Refining a nanobody against a helix-hairpin-helix protein

The surface covered by this nanobody lay across helices and loops of a helix-hairpin-helix domain-containing protein from Actinomycetes. It combined a hydrophobic patch of valine, leucine and isoleucine side chains with accessible backbone groups and charged arginines and aspartates. All structures and changes in binding described here came from computation, and none was measured.

Target sequence: MQVRALVSHHLDRGDRFDGVKIGRPATGALIDAGYLSISDLPSDLHDLASLHGVGPAALERLADARG

Starting nanobody sequence: DVQLVESGGGLVQAGGSLRVSCAASGRTSSIVVVGWFRQAPGKEREFVAAIIWVNGRTYYADSVKGRFTISRDSAKNTVYLQMNSLKPEDTAVYYCAAKDRFDLELLVRPDGYDYWGQGTQVTVSS

Folding the sequences together gives this model.
């Protein structure tokens, strides 16, 4: 089974999500909800605010990274 | 408290196609991954395919890659497994399962899934 080959990045639950420093709690929360890269995130990032560990600073950094 | 109900199983000739469905109800907002597993008589339950609910990313066992397609209809809370080019070796009870958290290491493991359907029989005759 080659599940690992289908993921574009290592699923590291550290303080960076797809290279963006949002902290370990936010990174874990995004991965747990099934988001694996910046491109997976919803158009309206406020949809992520319900995830425990994803605070305003994390949302701001994710928004900046998307442009 | 998620309920999963599979349907669409049956008897099909080798080389044929069949689509099985998994309808979810209850606390469906907690679903993060839906997977299909299968169990042939005398064998362990094995991973077939999975889909991540929020982004539609899919994963397949090597034995079904290119022949089976997992998809979702989020409006109907339903996941489908389209099975083409069926072989007698695909004969099994097919189970729908759901996880409330993504974990790559547990994606292919039956003990990594929180909710299970009752299964639907697929029989492929030669």
């Amino acid at each position: 089974m080659q599940v690992r080959a289908l993921v574009s990045h290592h699923l590291d639950r550290g303080d960076r999500f797809d290279g963006v420093k949002i902290g370990r709690p936010a990174t874990g929360a995004l991965i747990d909800a099934g988001y694996l890269s910046i491109s997976d995130l919803p158009s309206d990032l406020h949809d992520l605010a319900s995830l425990h560990g994803v605070g305003p600073a994390a949302l701001e950094r994710l928004a900046d990274a998307r442009g | 408290d998620v309920q999963l109900v599979e349907s669409g199983g049956g008897l099909v000739q080798a080389g044929g196609s069949l689509r099985v469905s998994c309808a979810a109800s209850g606390r469906t907002s907690s679903i993060v991954v839906v997977g299909w597993f299968r169990q042939a008589p005398g064998k362990e339950r094995e991973f077939v395919a999975a889909i991540i609910w929020v982004n539609g990313r899919t994963y397949y066992a090597d034995s079904v890659k290119g022949r089976f397609t997992i998809s979702r209809d989020s409006a109907k809370n339903t996941v489908y497994l389209q099975m083409n080019s069926l072989k007698p070796e695909d004969t099994a009870v097919y189970y729908c399962a759901a996880k409330d958290r993504f974990d790559l290491e547990l994606l292919v493991r039956p003990d990594g899934y929180d909710y299970w359907g009752q299964g639907t029989q697929v029989t492929v005759s030669s």

Residues are numbered sequentially along each chain, not by an antibody scheme, and belong to the nanobody unless assigned to the target. At the start, the CDR2 loop lay mainly against the target's Gly34 to Asp40, while CDR3 met its N-terminal region and the area around its Ile31 and Asp32. Each variant was made from, and compared with, the best design so far, called the reference.

The first variant carried Phe102Ile in CDR3. The phenylalanine had rested against the target's Leu11, Ile31 and Leu36, while its backbone formed hydrogen bonds with the target's Arg13 and Asp32. Predicted affinity fell. The variant could not be placed reliably, but a smaller, branched side chain probably covered that hydrophobic patch less well than the ring.

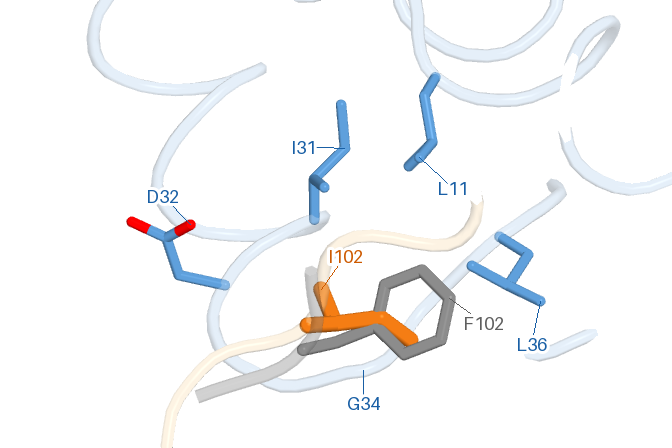
Phe102Ile is shown near target Leu11, Ile31 and Leu36, with the old side chain gray, the new one orange and target residues blue. Throughout, dashed lines are the polar contacts of just the one model drawn; a bond that most other predictions lack is treated as absent in the text.

Glu105Asp and Leu107Tyr were made together in CDR3, where Glu105 had formed a salt bridge with the target's Arg4 and Leu107 had touched its Val3. The pair was predicted to be severely damaging. No dependable binding geometry emerged. A shorter acid might have missed the arginine, or the tyrosine might have crowded the valine.

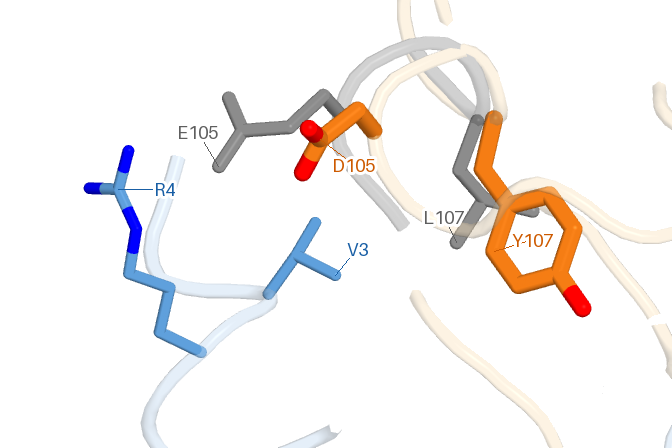
Glu105Asp and Leu107Tyr are overlaid on the reference pose beside target Val3 and Arg4.

Asp103Tyr replaced a CDR3 residue that had only grazed the target's Arg13. This lowered predicted affinity and left the nanobody's placement uncertain. So faint a contact did not readily explain the loss, although a negative charge near the arginine may have been useful.

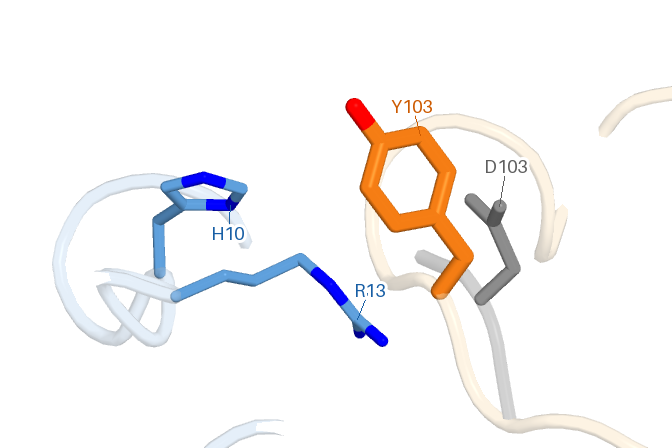
Asp103Tyr is shown with target His10 and Arg13.

The next variant combined Val54Leu in CDR2 with Phe102Leu. Val54 had lain against the target's Gly34 and Tyr35, and Phe102 against the hydrophobic patch. Predicted affinity fell sharply, and the new contacts could not be established. Both positions stayed hydrophobic, which suggested that shape mattered at one or both.

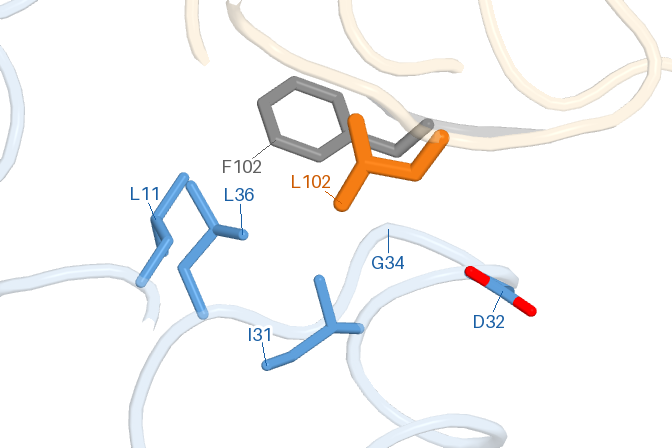
Phe102Leu is overlaid on the reference pose near target Leu11, Ile31 and Leu36.

Leu104Ile was paired with Leu107Lys in CDR3. Leu104 had contacted the target's Val3, Arg4, Val7 and Leu11, and Leu107 had shared the contact with Val3. Together they were predicted to be very damaging. The modelled complex was unreliable, so a charge beside a nonpolar surface and altered branching at position 104 both remained possible causes.

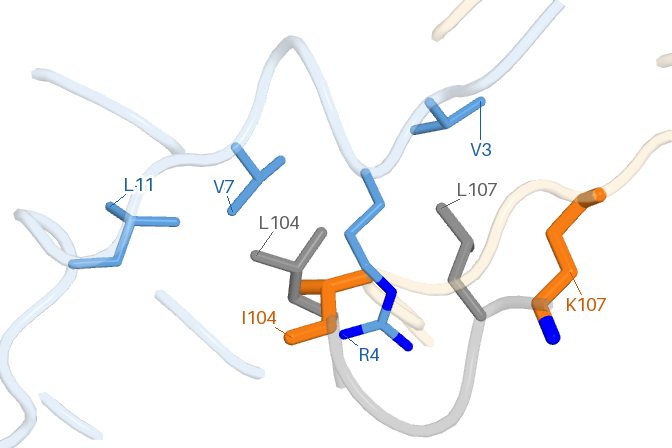
Leu104Ile and Leu107Lys are shown with target Val3, Arg4, Val7 and Leu11.

Leu104Glu put an acid in place of the same leucine, which had spanned the target's Val3, Arg4, Val7 and Leu11. Predicted affinity rose, and this variant became the reference. The glutamate kept the contacts with the target's Val7 and Leu11, gave up those with its Val3 and Arg4, and formed a salt bridge with its Arg13. Glutamate has a short hydrocarbon stem and a charged tip, so it probably suited a place where hydrophobic surface bordered a positive charge. Elsewhere, Phe102 gained packing against the target's Asp32, Tyr59 lost touch with the target's Val3, and Arg101 came close to the like charge of the target's Arg13.

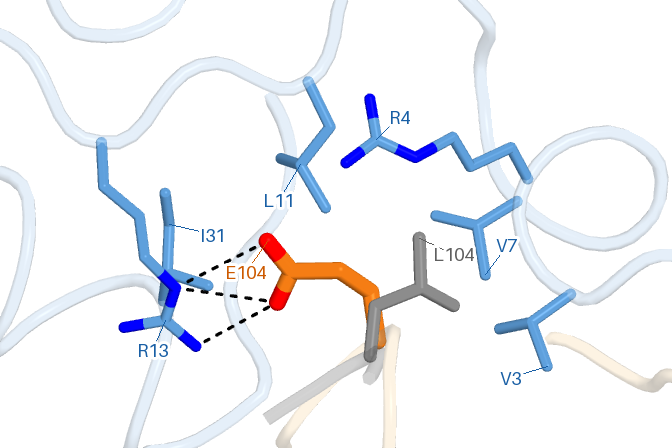
Leu104Glu is shown with target Val3, Arg4, Val7, Leu11 and Arg13.

In CDR2, Arg57Tyr replaced an arginine that had leaned on the target's Leu36, hydrogen-bonded to its Ser37 and formed a salt bridge with its Asp40. The substitution was predicted to be damaging. Tyrosine still touched the target's Leu36 and made a hydrogen bond to its Asp40, but this apparently did not make up for the lost charge pairing and the lost bond to the serine.

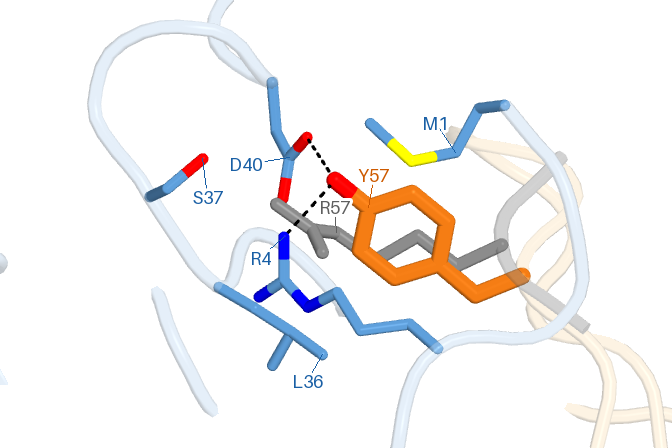
Arg57Tyr is shown with target Leu36, Ser37 and Asp40.

Trp53Leu, also in CDR2, changed a residue with no persistent contact with the target. It was predicted to be advantageous and joined Glu104 in the reference. The leucine made no lasting contact either, so the interface did not explain the gain. An effect on the conformation of the loop was one possibility.

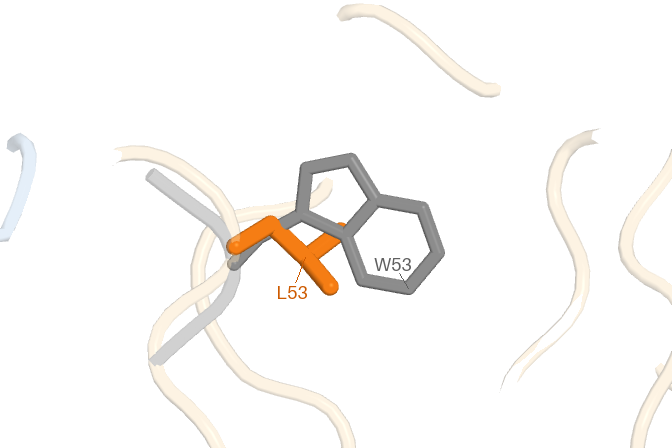
Trp53Leu is shown with no target residue near enough to be drawn.

Ile52Val and Phe102His were then tried together. Ile52, in CDR2, had touched the target's Gly34 and Leu36, and Phe102 had met that same leucine along with the target's Leu11 and Ile31. A large fall in predicted affinity followed, with no trustworthy pose. Trimming one side chain and making the other polar may have weakened the packing around the leucine they shared.

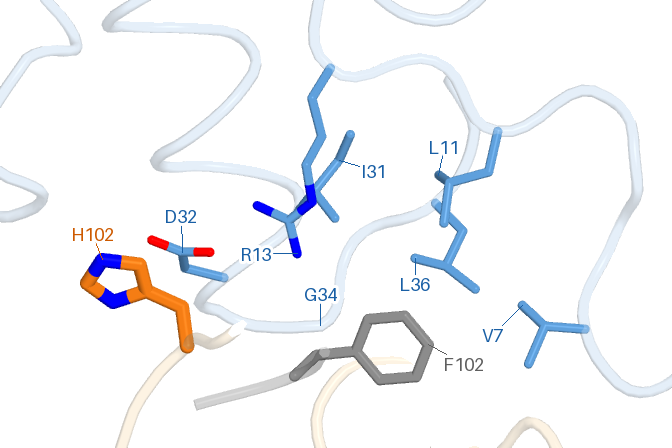
Phe102His is overlaid on the reference pose near target Leu11, Ile31 and Leu36.

Another variant joined Arg57Ser to Phe102Tyr, altering both the partner of the target's Asp40 and the ring on its hydrophobic patch. Predicted affinity fell steeply, and the binding arrangement was unresolved. Serine may have been too short to replace the arginine's contacts, and the tyrosine hydroxyl may have fitted poorly among nonpolar groups, but the two effects could not be separated.

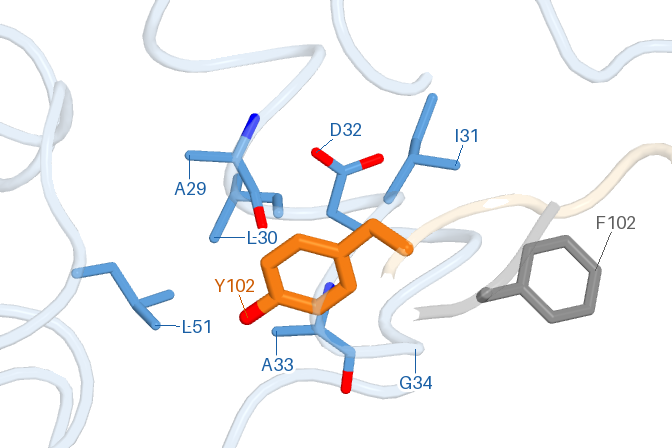
Phe102Tyr is overlaid on the reference pose near target Ile31, Asp32 and Gly34.

Pro110Ala removed a CDR3 proline that had made no regular contact with the target. It was predicted to be tolerated, with essentially no change, and the reference kept its proline. The alanine also stayed clear of the target. Framework residue Phe47 lost a contact with the target's Leu6, apparently at little net cost.

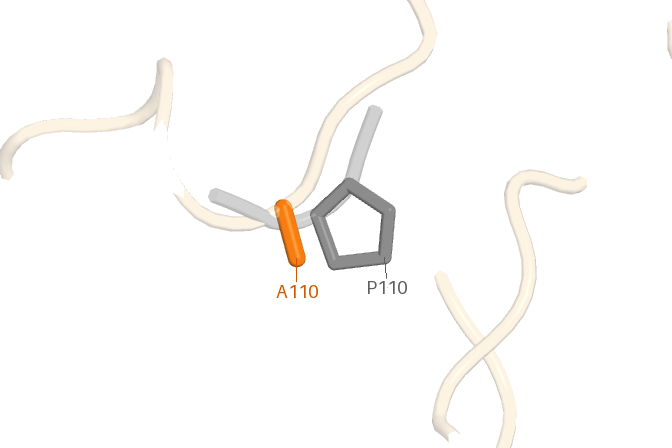
Pro110Ala is shown with no target residue within drawing distance.

Phe102Leu was next combined with Asp103Phe, changing the residue on the hydrophobic patch and the neighbour that had brushed the target's Arg13. This was predicted to be highly damaging. No contacts could be assigned with confidence, but a phenylalanine one position along did not appear to stand in for the original.

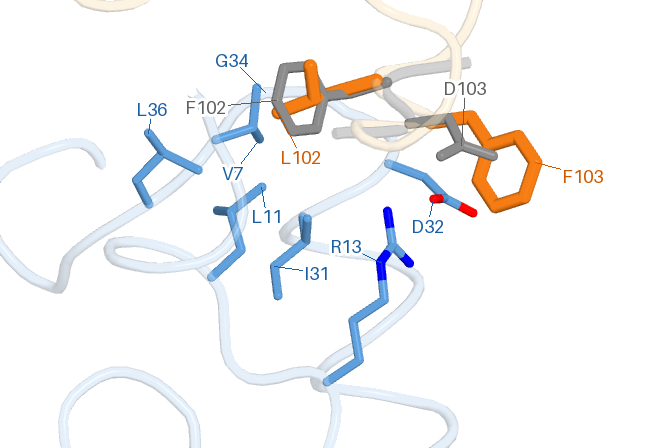
Phe102Leu and Asp103Phe are shown with target Leu11, Arg13, Ile31 and Leu36.

Phe102His was also made alone, replacing the ring that lay on the target's Leu11, Ile31 and Leu36. Predicted affinity fell far below that of the reference, showing that this substitution could do severe damage without Ile52Val. The pose was uncertain, but histidine, though flat and aromatic, was probably too small and polar for this site.

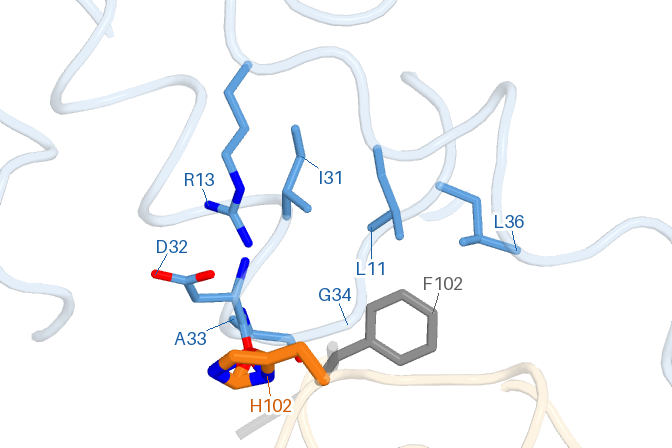
Phe102His is shown with target Leu11, Arg13, Ile31, Asp32 and Leu36.

Arg101Trp and Glu104Asp changed two charged CDR3 residues. In the reference, Arg101 touched the target's Asp32 and formed a salt bridge with it, while Glu104 lay along the target's Val7 and Leu11 and paired with its Arg13. The combination was predicted to be strongly damaging and gave no reliable structure. The bulky, uncharged tryptophan, the shorter reach of aspartate, or both could have been responsible.

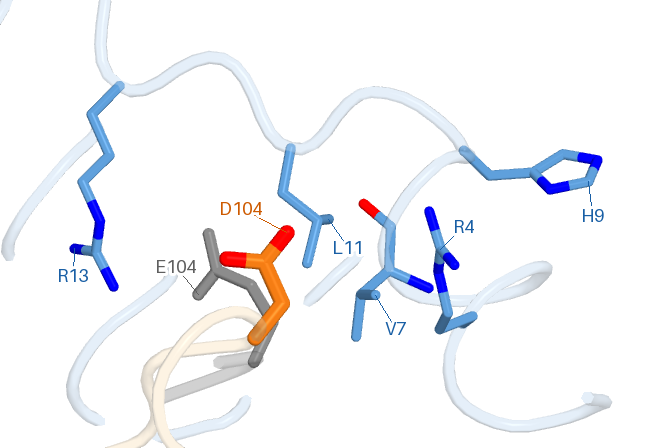
Glu104Asp is shown with target Val7, Leu11 and Arg13.

Asn55Thr and Arg57His were introduced together in CDR2. Asn55 had hydrogen-bonded to the target's Asp40 and the backbone of its Gly34, and Arg57 had engaged the target's Leu36, Ser37 and Asp40. Predicted affinity rose, and both substitutions passed into the reference. Thr55 sat against the target's Tyr35 and Asp40, while His57 touched its Leu36 and Asp40 and hydrogen-bonded to the latter. As with Arg57Tyr, the salt bridge was gone, but here new packing by two compact side chains may have outweighed the lost polar bonds. Neither substitution was tested alone, so the gain belonged to the pair.

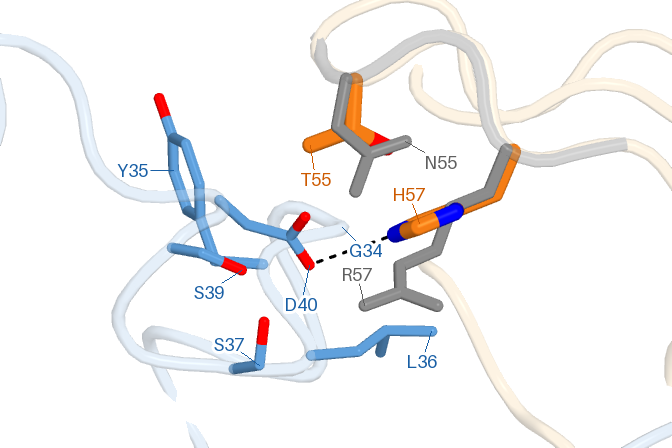
Asn55Thr and Arg57His are shown with target Gly34, Tyr35, Leu36, Ser37 and Asp40.

Leu107Arg replaced a leucine that by then made only glancing contact with the target's Val7. Predicted affinity fell greatly, and the nanobody could not be positioned with confidence. The old contact was too slight to explain this, although a long cation may have been unwelcome near the target's hydrophobic N-terminal residues.

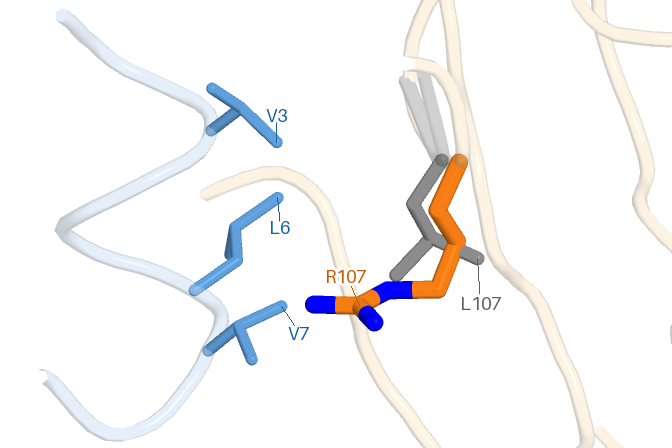
Leu107Arg is overlaid on the reference pose near target Val3, Leu6 and Val7.

Phe102Ile and Leu107Ile placed isoleucine both on the hydrophobic patch and at the position skimming the target's Val7. The pair was predicted to be severely damaging, and its contacts remained undefined. Phe102Ile had already been harmful alone in the starting design and probably contributed, while the share of Leu107Ile was unknown.

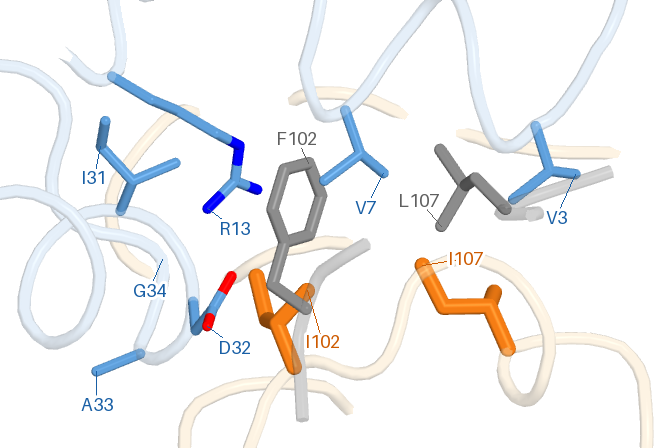
Phe102Ile and Leu107Ile are shown with target Val3, Val7, Ile31 and Asp32.

The best design overall therefore carried Trp53Leu, Asn55Thr, Arg57His and Leu104Glu. Its predicted affinity was far above that of the starting nanobody, and its interface was modelled with moderate confidence.

Final nanobody sequence: DVQLVESGGGLVQAGGSLRVSCAASGRTSSIVVVGWFRQAPGKEREFVAAIILVTGHTYYADSVKGRFTISRDSAKNTVYLQMNSLKPEDTAVYYCAAKDRFDEELLVRPDGYDYWGQGTQVTVSS

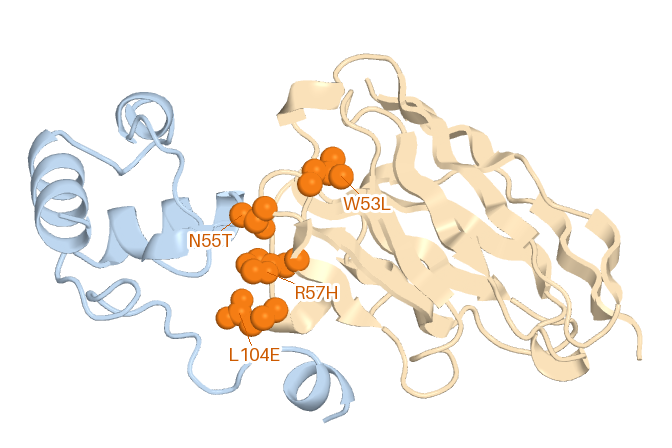
The final complex is shown with the target pale blue, the nanobody pale orange and the side chains that differ from the start as orange spheres.

Against this target, the predictions favored phenylalanine at position 102, with its ring on the target's Leu11, Ile31 and Leu36 and its backbone bonded to the target's Arg13 and Asp32. At position 104 they favored glutamate, long enough to lie against the target's Leu11 and pair with its Arg13. In CDR2, the preferred arrangement kept hydrophobic Ile52 and Val54 over the target's Gly34 to Leu36, set Thr55 and His57 together around its Asp40, and had leucine rather than tryptophan at the noncontacting position 53. Phe47, Tyr59 and Val108 covered the target's Leu6, while Val32 and Arg101 met its Ala33 and Asp32, respectively.

The predictions argued most consistently against replacing Phe102, since every variant that did so fared worse, even with another hydrophobic or aromatic residue. They also disfavored tyrosine at positions 57 and 103 and arginine at 107, where leucine remained the safest choice despite its slight contact. Shortening Glu104 or Glu105 to aspartate looked risky as well, although each was tried only alongside another substitution.